# Mutating a minibinder against a LysR family regulator

The target was a LysR family transcriptional regulator from Micrococcaceae, possibly a single domain of it.

Target sequence: MVTMTRRALQQRSGLDIEVVVGEPQVHRAEAIRLGDYMLGMYASRGYLAEHGIPATMADLKEHPLVYFVDSMLQVDALDAPRRLVPEMRDGFTSTNVFVHVEATRAGAGIGFLPCFMGDLHDDLVRLLPANVAELLPYWMVLRPDSMRRPAVAAVVHALREQMATDREKLLGRG

Starting binder: EERRERFRYRWRDPSGRLRRLKVERIQDGETVTIIIELDDDDDDDDDDRVVLRLGGPTHFFDPERIIRAVKRR

The predicted pose of the binder on its target:
Amino acid sequence: MVTMTRRALQQRSGLDIEVVVGEPQVHRAEAIRLGDYMLGMYASRGYLAEHGIPATMADLKEHPLVYFVDSMLQVDALDAPRRLVPEMRDGFTSTNVFVHVEATRAGAGIGFLPCFMGDLHDDLVRLLPANVAELLPYWMVLRPDSMRRPAVAAVVHALREQMATDREKLLGRG
Amino acid sequence: EERRERFRYRWRDPSGRLRRLKVERIQDGETVTIIIELDDDDDDDDDDRVVLRLGGPTHFFDPERIIRAVKRR
């Protein structure tokens, strides 16, 4: 597991709660799992009309990938999906998931997108859902015993409630 | 580039108590920081403040839904 130090949460004027993807390695902090979201592959209808629809995992190597820059892949939870398709070349990389979505919609290649974002766009088609369906975990990091503070507890409850309410969107349409 | 928005909410809860909520939302690149201060008119020395950070990969979490959930308490 790639580690993410949460020493900033120990500062009195700093953060109380941080949400991250992947299990963090914490020092003098609590890490609580919030739940998962599905990562899937998408391409625009225009892209597929021009370049063909991959029918198999092997076909993916013919297509450029839209995903995170290498610096973000230091987080193992974000790197593990990249390792599933090692033969795909990077077509477009960014630190910004909204940019991944827009680049994919613009036809830059096949995007590895959260399903709750990819599914919002009628011009995007999910590819190979039986083969490429990766669950990534959201975690929150907070100071020990901070749940005793009502404002902290309220925010934690709100985060958990949002995960529970939108479980179907998080897991995608398939 | 950093963007800041401030919101203030005032309402009476079902028991008739006046409630106040101050929210500051700070967008800095991929990072959203949400500062929530809950101020109860009966106890204004309560430093009930929480700072939440959401990074780029955590865009699922909607600040408006978080704010609404906090208001219900």
């Amino acid at each position: 597991m790639v580690t993410m130090t949460r020493r900033a949460l120990q500062q009195r004027s700093g953060l109380d709660i941080e949400v991250v993807v992947g299990e963090p390695q914490v020092h003098r902090a609590e890490a609580i799992r919030l739940g998962d979201y599905m990562l899937g592959m998408y391409a625009s209808r225009g892209y597929l009309a021009e370049h063909g629809i991959p029918a198999t995992m092997a076909d993916l190597k013919e297509h450029p990938l839209v995903y995170f820059v290498d610096s973000m892949l230091q987080v193992d939870a974000l790197d593990a999906p990249r390792r599933l398709v090692p033969e795909m070349r990077d077509g477009f990389t960014s630190t910004n998931v909204f940019v991944h979505v827009e680049a994919t919609r613009a036809g830059a290649g096949i995007g590895f997108l959260p399903c709750f974002m990819g599914d919002l766009h009628d011009d995007l088609v999910r590819l190979l859902p039986a083969n490429v369906a990766e669950l990534l975990p959201y975690w929150m990091v907070l100071r020990p015993d901070s749940m005793r503070r009502p404002a902290v507890a309220a925010v934690v409850h709100a985060l958990r409630e949002q995960m529970a309410t939108d479980r179907e969107k998080l897991l995608g349409r398939g | 580039e950093e963007r800041r928005e401030r919101f203030r909410y005032r309402w009476r809860d079902p028991s008739g108590r006046l409630r106040r909520l101050k929210v500051e939302r700070i967008q800095d690149g991929e990072t959203v920081t949400i500062i929530i201060e809950l101020d109860d008119d009966d106890d204004d020395d309560d430093d009930d403040r929480v700072v939440l950070r959401l990074g780029g990969p955590t865009h699922f979490f909607d600040p408006e839904r978080i704010i609404r959930a906090v208001k219900r308490r």

All structures and binding effects were computed, with a model scoring each interface, and none was measured.

## The binder's fourth strand and adjoining loop

The first mutant, p.Val50Trp/p.Leu52Val, changed two binder residues that lay against target Ile17 and Val155, with Val50 also touching Asp16, Ala151 and Val152. It scored far below the parent sequence. The model could not place the binder reliably, so no contacts explain this, though tryptophan may have been too bulky or valine too short.

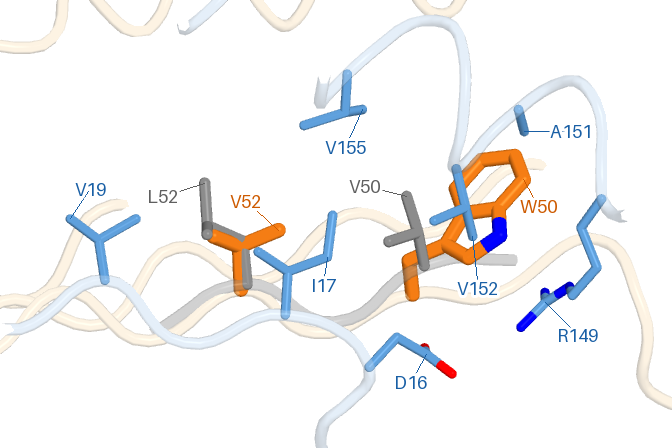
p.Val50Trp/p.Leu52Val near target Ile17, Ala151 and Val155, with old side chains gray, new ones orange and target residues blue. Each close-up shows one of several predicted models, with close polar atoms joined by dashes; the description keeps to bonds found in a majority of the models.

In p.Phe60Tyr/p.Phe61Leu/p.Arg65Trp, the replaced phenylalanines had filled a largely hydrophobic patch including target Phe116, Tyr138 and Met163, while Arg65 had formed a salt bridge with target Asp166. This mutant fell below the parent. The binder shifted, leaving Tyr60 on target Phe98 and Leu61 on Tyr138 alone. Trp65 hydrogen-bonded to Asp166, but probably could not offset the lost aromatic packing.

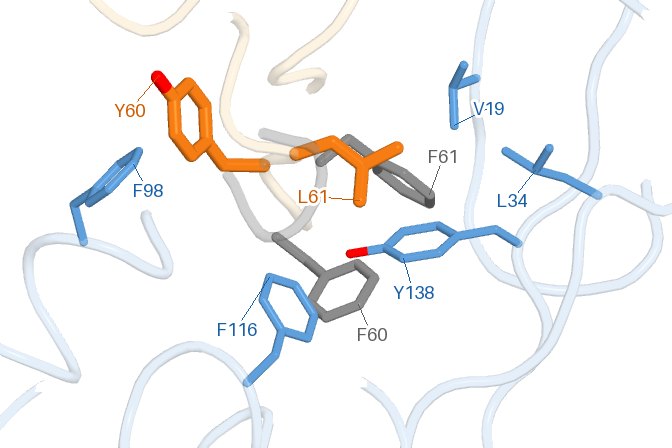
p.Phe60Tyr/p.Phe61Leu near target Phe98, Phe116 and Tyr138, with the old binder laid onto the new pose.

Next came p.Val51Ile/p.Leu54Ala/p.Asp62Glu. Val51 had paired its backbone with target Asp16 and Ile17, Leu54 had touched Val19, and Asp62 had made a backbone hydrogen bond to Gln162. The result was far below the parent. Ile51 and Ala54 kept their partners, but Glu62 only grazed Gln162 and the binder moved. The smaller alanine or the lost bond may have unsettled it.

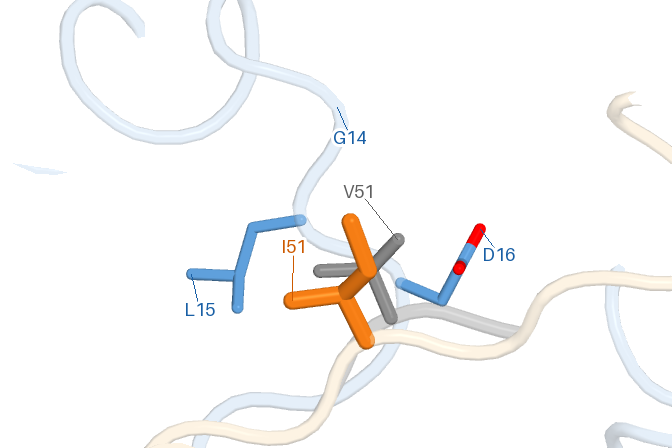
p.Val51Ile beside target Gly14, Leu15 and Asp16.

With p.Gly55Pro/p.Phe60Gln/p.Arg65Lys, a glycine that brushed target Val19 changed along with the patch-filling Phe60 and salt-bridging Arg65. The mutant scored far below the parent. Pro55 gained packing, but Gln60 lost target Tyr138, Gln162 and Met163, and Lys65 made no salt bridge. Glutamine likely covered the patch poorly, and proline lacks the backbone NH used in strand pairing.

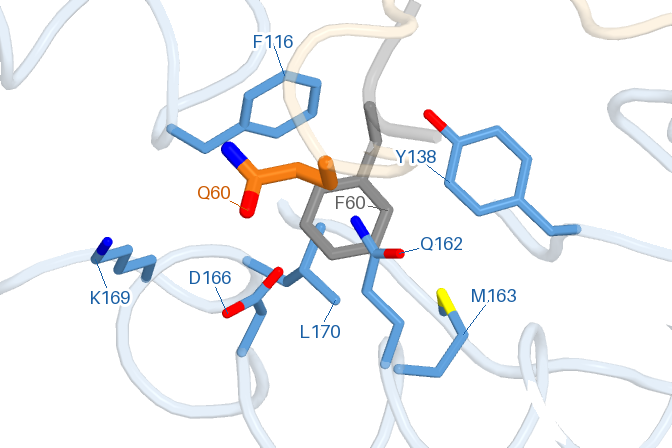
p.Phe60Gln among target Phe116, Tyr138, Asp166 and Leu170.

The mutant p.Glu30Phe/p.Pro57Asn/p.Phe61Tyr replaced a hydrogen-bond partner of target Asn96, a proline resting on Val21, Phe68 and Met72, and the ring contacting Val19, Leu34 and Leu159. It landed far below the parent. Phe30 reached target Phe98 and Asn57 reached Val97 and Tyr138, but Tyr61 lost its packing, perhaps because a hydroxyl suited that nonpolar pocket badly.

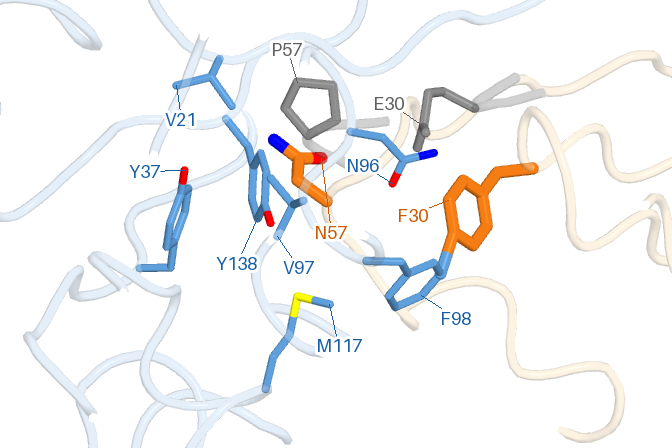
p.Pro57Asn/p.Glu30Phe near target Val21, Asn96, Phe98 and Tyr138.

## Around the target's Pro150–Gln162 helical face

Before p.Ile36Met/p.Asp48Glu/p.Ala69Ser, binder Ile36 and Asp48 had only skimmed target Val155 and Ala151, respectively, and Ala69 had sat on Ala158. This mutant scored above the parent and became the new parent sequence. Met36 packed against Val155, Glu48 remained peripheral, and Ser69 added a hydrogen bond to target Glu161 while keeping Ala158. Methionine's reach and serine's hydroxyl were both plausible contributors.

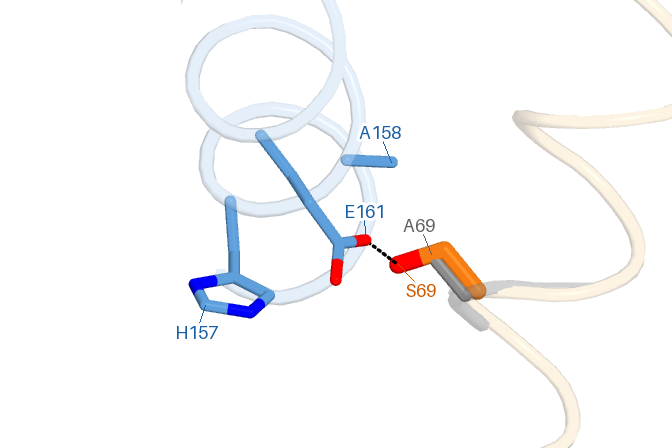
p.Ala69Ser beside target His157, Ala158 and Glu161.

The pair p.Met36Ile/p.His59Asn reverted the methionine on target Val155 and replaced a histidine touching Val97 and Phe98. Its score dropped far below the parent's. Ile36 hardly reached Val155, Asn59 retained only Phe98, and binder Glu30 let go of target Asn96. Thinner packing at either site could have been responsible.

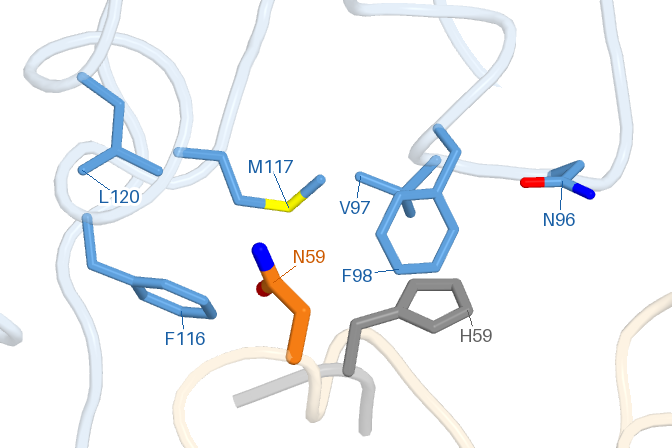
p.His59Asn near target Asn96, Val97 and Phe98.

In p.Met36Leu/p.Arg65Trp/p.Arg72Val, that methionine changed alongside the arginines paired with target Asp166 and Glu161. The mutant came in far below the parent. Leu36 made only glancing contact with Val155, Trp65 lay on target Ala158, Glu161 and Gln162, and Val72 had no lasting partner. Removing both salt bridges from this acidic stretch probably contributed.

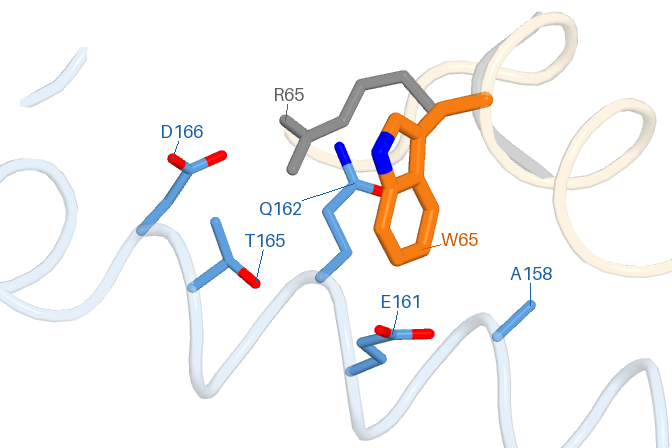
p.Arg65Trp near target Ala158, Glu161, Gln162 and Asp166.

The mutations p.Glu30Ser/p.Leu38Gln/p.Leu52Phe affected binder residues touching target Asn96, Ala151, and Ile17 with Val155, respectively. Together they scored below the parent. Ser30 lost the hydrogen bond and Gln38 lost contact. Phe52 kept leucine's partners, but its bulk may explain why binder Met36 no longer touched Val155.

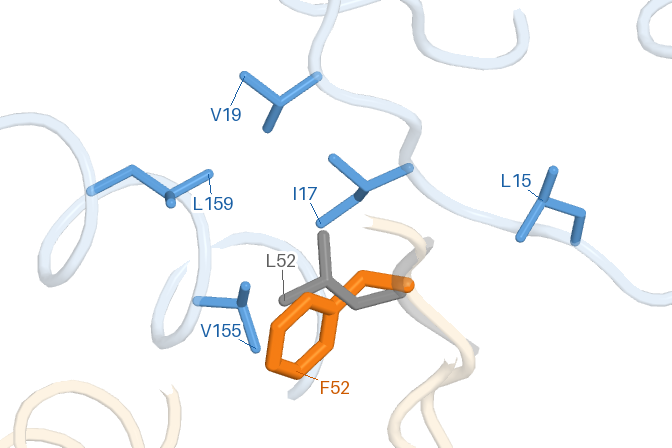
p.Leu52Phe among target Ile17, Val19, Val155 and Leu159.

## The aromatic patch and the interface rim

Of the residues altered by p.Asp39Ser/p.Phe60His/p.Arg72Ala, Asp39 had no stable target contact, Phe60 occupied the patch, and Arg72 paired with target Glu161. The mutant scored about level with the parent, which was retained. Ser39 and Ala72 stayed clear of the target. His60 kept target Phe116, Tyr138 and Leu170 and hydrogen-bonded to Tyr138, possibly compensating for its narrower reach. The Arg72 salt bridge appeared dispensable here.

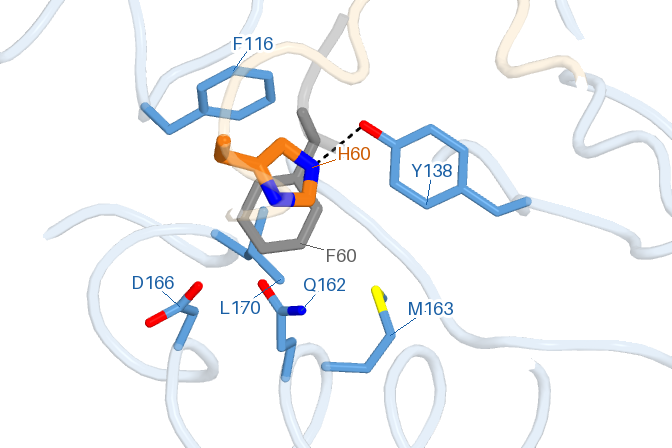
p.Phe60His among target Phe116, Tyr138 and Leu170.

Then p.Gly55Lys/p.Arg73Gln changed a glycine whose backbone now paired with target Val19 and an arginine resting on Ala154. The score rose above the parent's, making this the new parent sequence. Lys55 preserved the pairing and added packing on target Glu18 and Val20. Gln73 hydrogen-bonded to the target's Ala154 backbone and touched His157. Either extension of the interface could have helped.

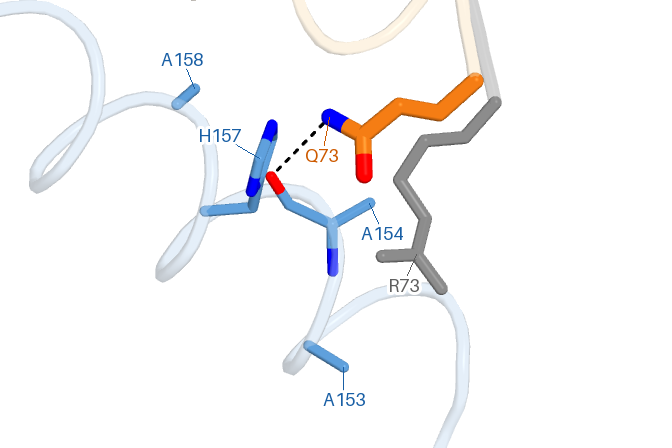
p.Arg73Gln beside target Ala154 and His157.

The mutant p.Glu2Ile/p.Met36Ile/p.Phe60His combined a position outside the interface with the residues on target Val155 and the aromatic patch. It scored far below the parent. Ile2 stayed unengaged, Ile36 did touch Val155, and His60 again bonded to Tyr138. Binder Leu52 lost Val155 and Pro57 lost Val21, suggesting looser packing without singling out a mutation.

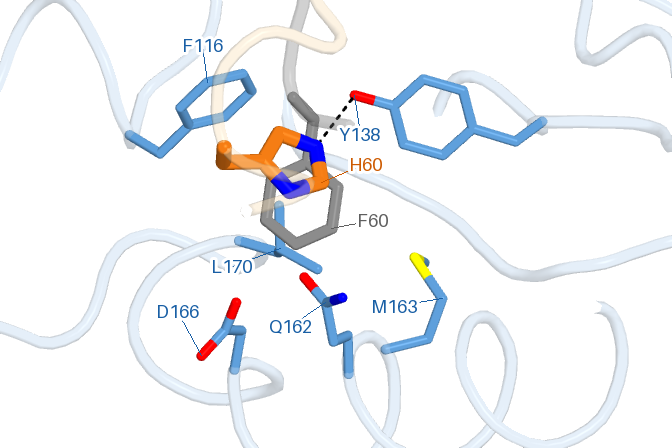
p.Phe60His near target Phe116, Tyr138 and Met163.

In p.His59Gly/p.Phe60His/p.Arg65Lys, the old side chains had contacted target Val97 and Phe98, the patch, and Asp166, respectively. This one roughly matched the parent and was not carried forward. Gly59 lost contact, His60 bonded to Tyr138, and Lys65 missed Asp166. Binder Pro57 picked up target Tyr37, Val97 and Pro114, so a rearranged loop may have compensated.

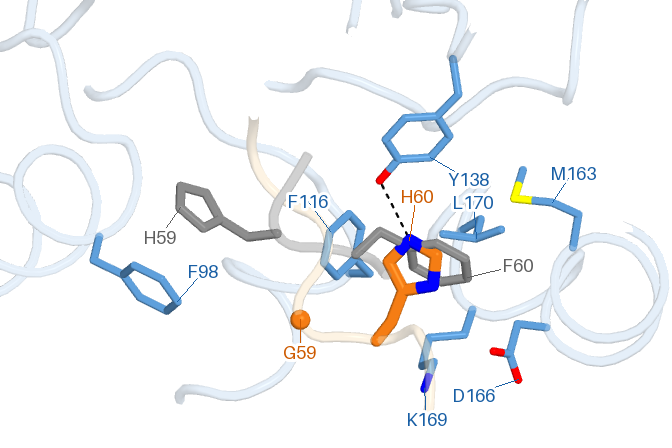
p.Phe60His/p.His59Gly near target Phe98, Phe116 and Tyr138.

The pair p.Lys22Arg/p.Phe60His changed a lysine with no lasting target contact and the phenylalanine in the patch. It ended below the parent. Arg22 remained unengaged, while His60 bonded to target Tyr138 but lacked Gln162, Met163 and Asp166. Histidine thus seemed an unreliable substitute, although its contacts did not explain why its mutants fared so differently.

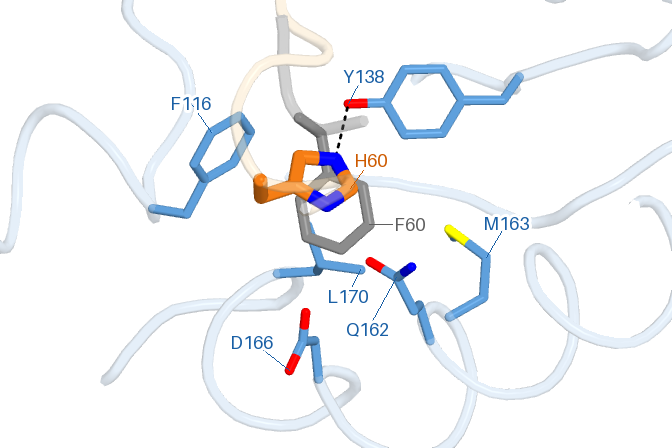
p.Phe60His with target Tyr138, Gln162, Met163 and Asp166.

With p.Ser15Ala/p.Arg65Lys, a binder serine away from the interface changed together with the arginine on target Gln162 and Asp166. The score was essentially unchanged, and the parent stayed. Ala15 found no partner, while Lys65 kept both contacts, including the salt bridge, suggesting that either positive side chain could serve.

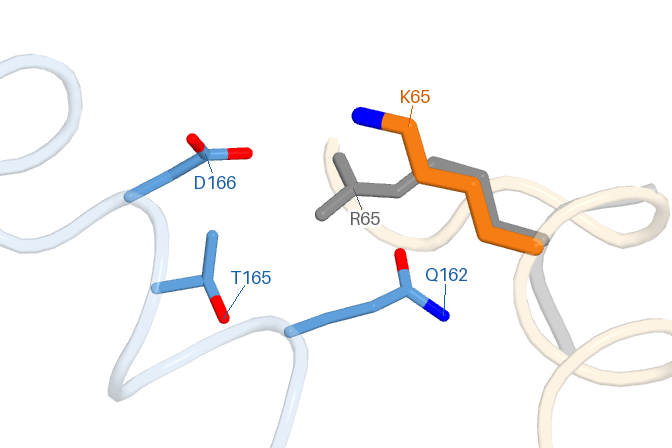
p.Arg65Lys beside target Gln162, Thr165 and Asp166.

## The interface as a whole

The best design carried p.Ile36Met/p.Asp48Glu/p.Gly55Lys/p.Ala69Ser/p.Arg73Gln. It scored far above the starting binder, with a confidently predicted interface.

Final binder: EERRERFRYRWRDPSGRLRRLKVERIQDGETVTIIMELDDDDDDDDDERVVLRLKGPTHFFDPERIIRSVKRQ

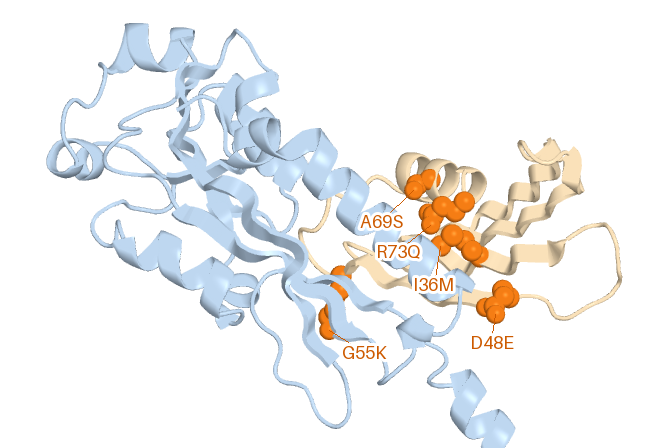
The final complex, with the target pale blue, the binder pale orange and side chains that differ from the start as orange spheres.

The predictions favored a binder strand pairing with target Asp16, Ile17 and Val19 through positions 51, 53 and 55, with Arg53 salt-bridged to target Glu18. Moderately sized nonpolar side chains, binder Val50, Leu52 and Met36, covered target Val155 and its neighbors. Binder Pro57 rested on target Val21 and Phe68, while Phe60 and Phe61 filled the patch around target Tyr138 and Met163.

At the rim, the model favored a positive residue at binder position 65 facing target Asp166, hydrogen-bonding Ser69 and Gln73 along the target helix, and Lys55 over target Glu18 and Val20. Because mutations came in groups, these preferences remain inferences. The predictions argued against large aromatics at binder positions 50, 52 and 65, branched replacements for Met36, proline at 55, and giving up either loop phenylalanine, with histidine at 60 at best breaking even.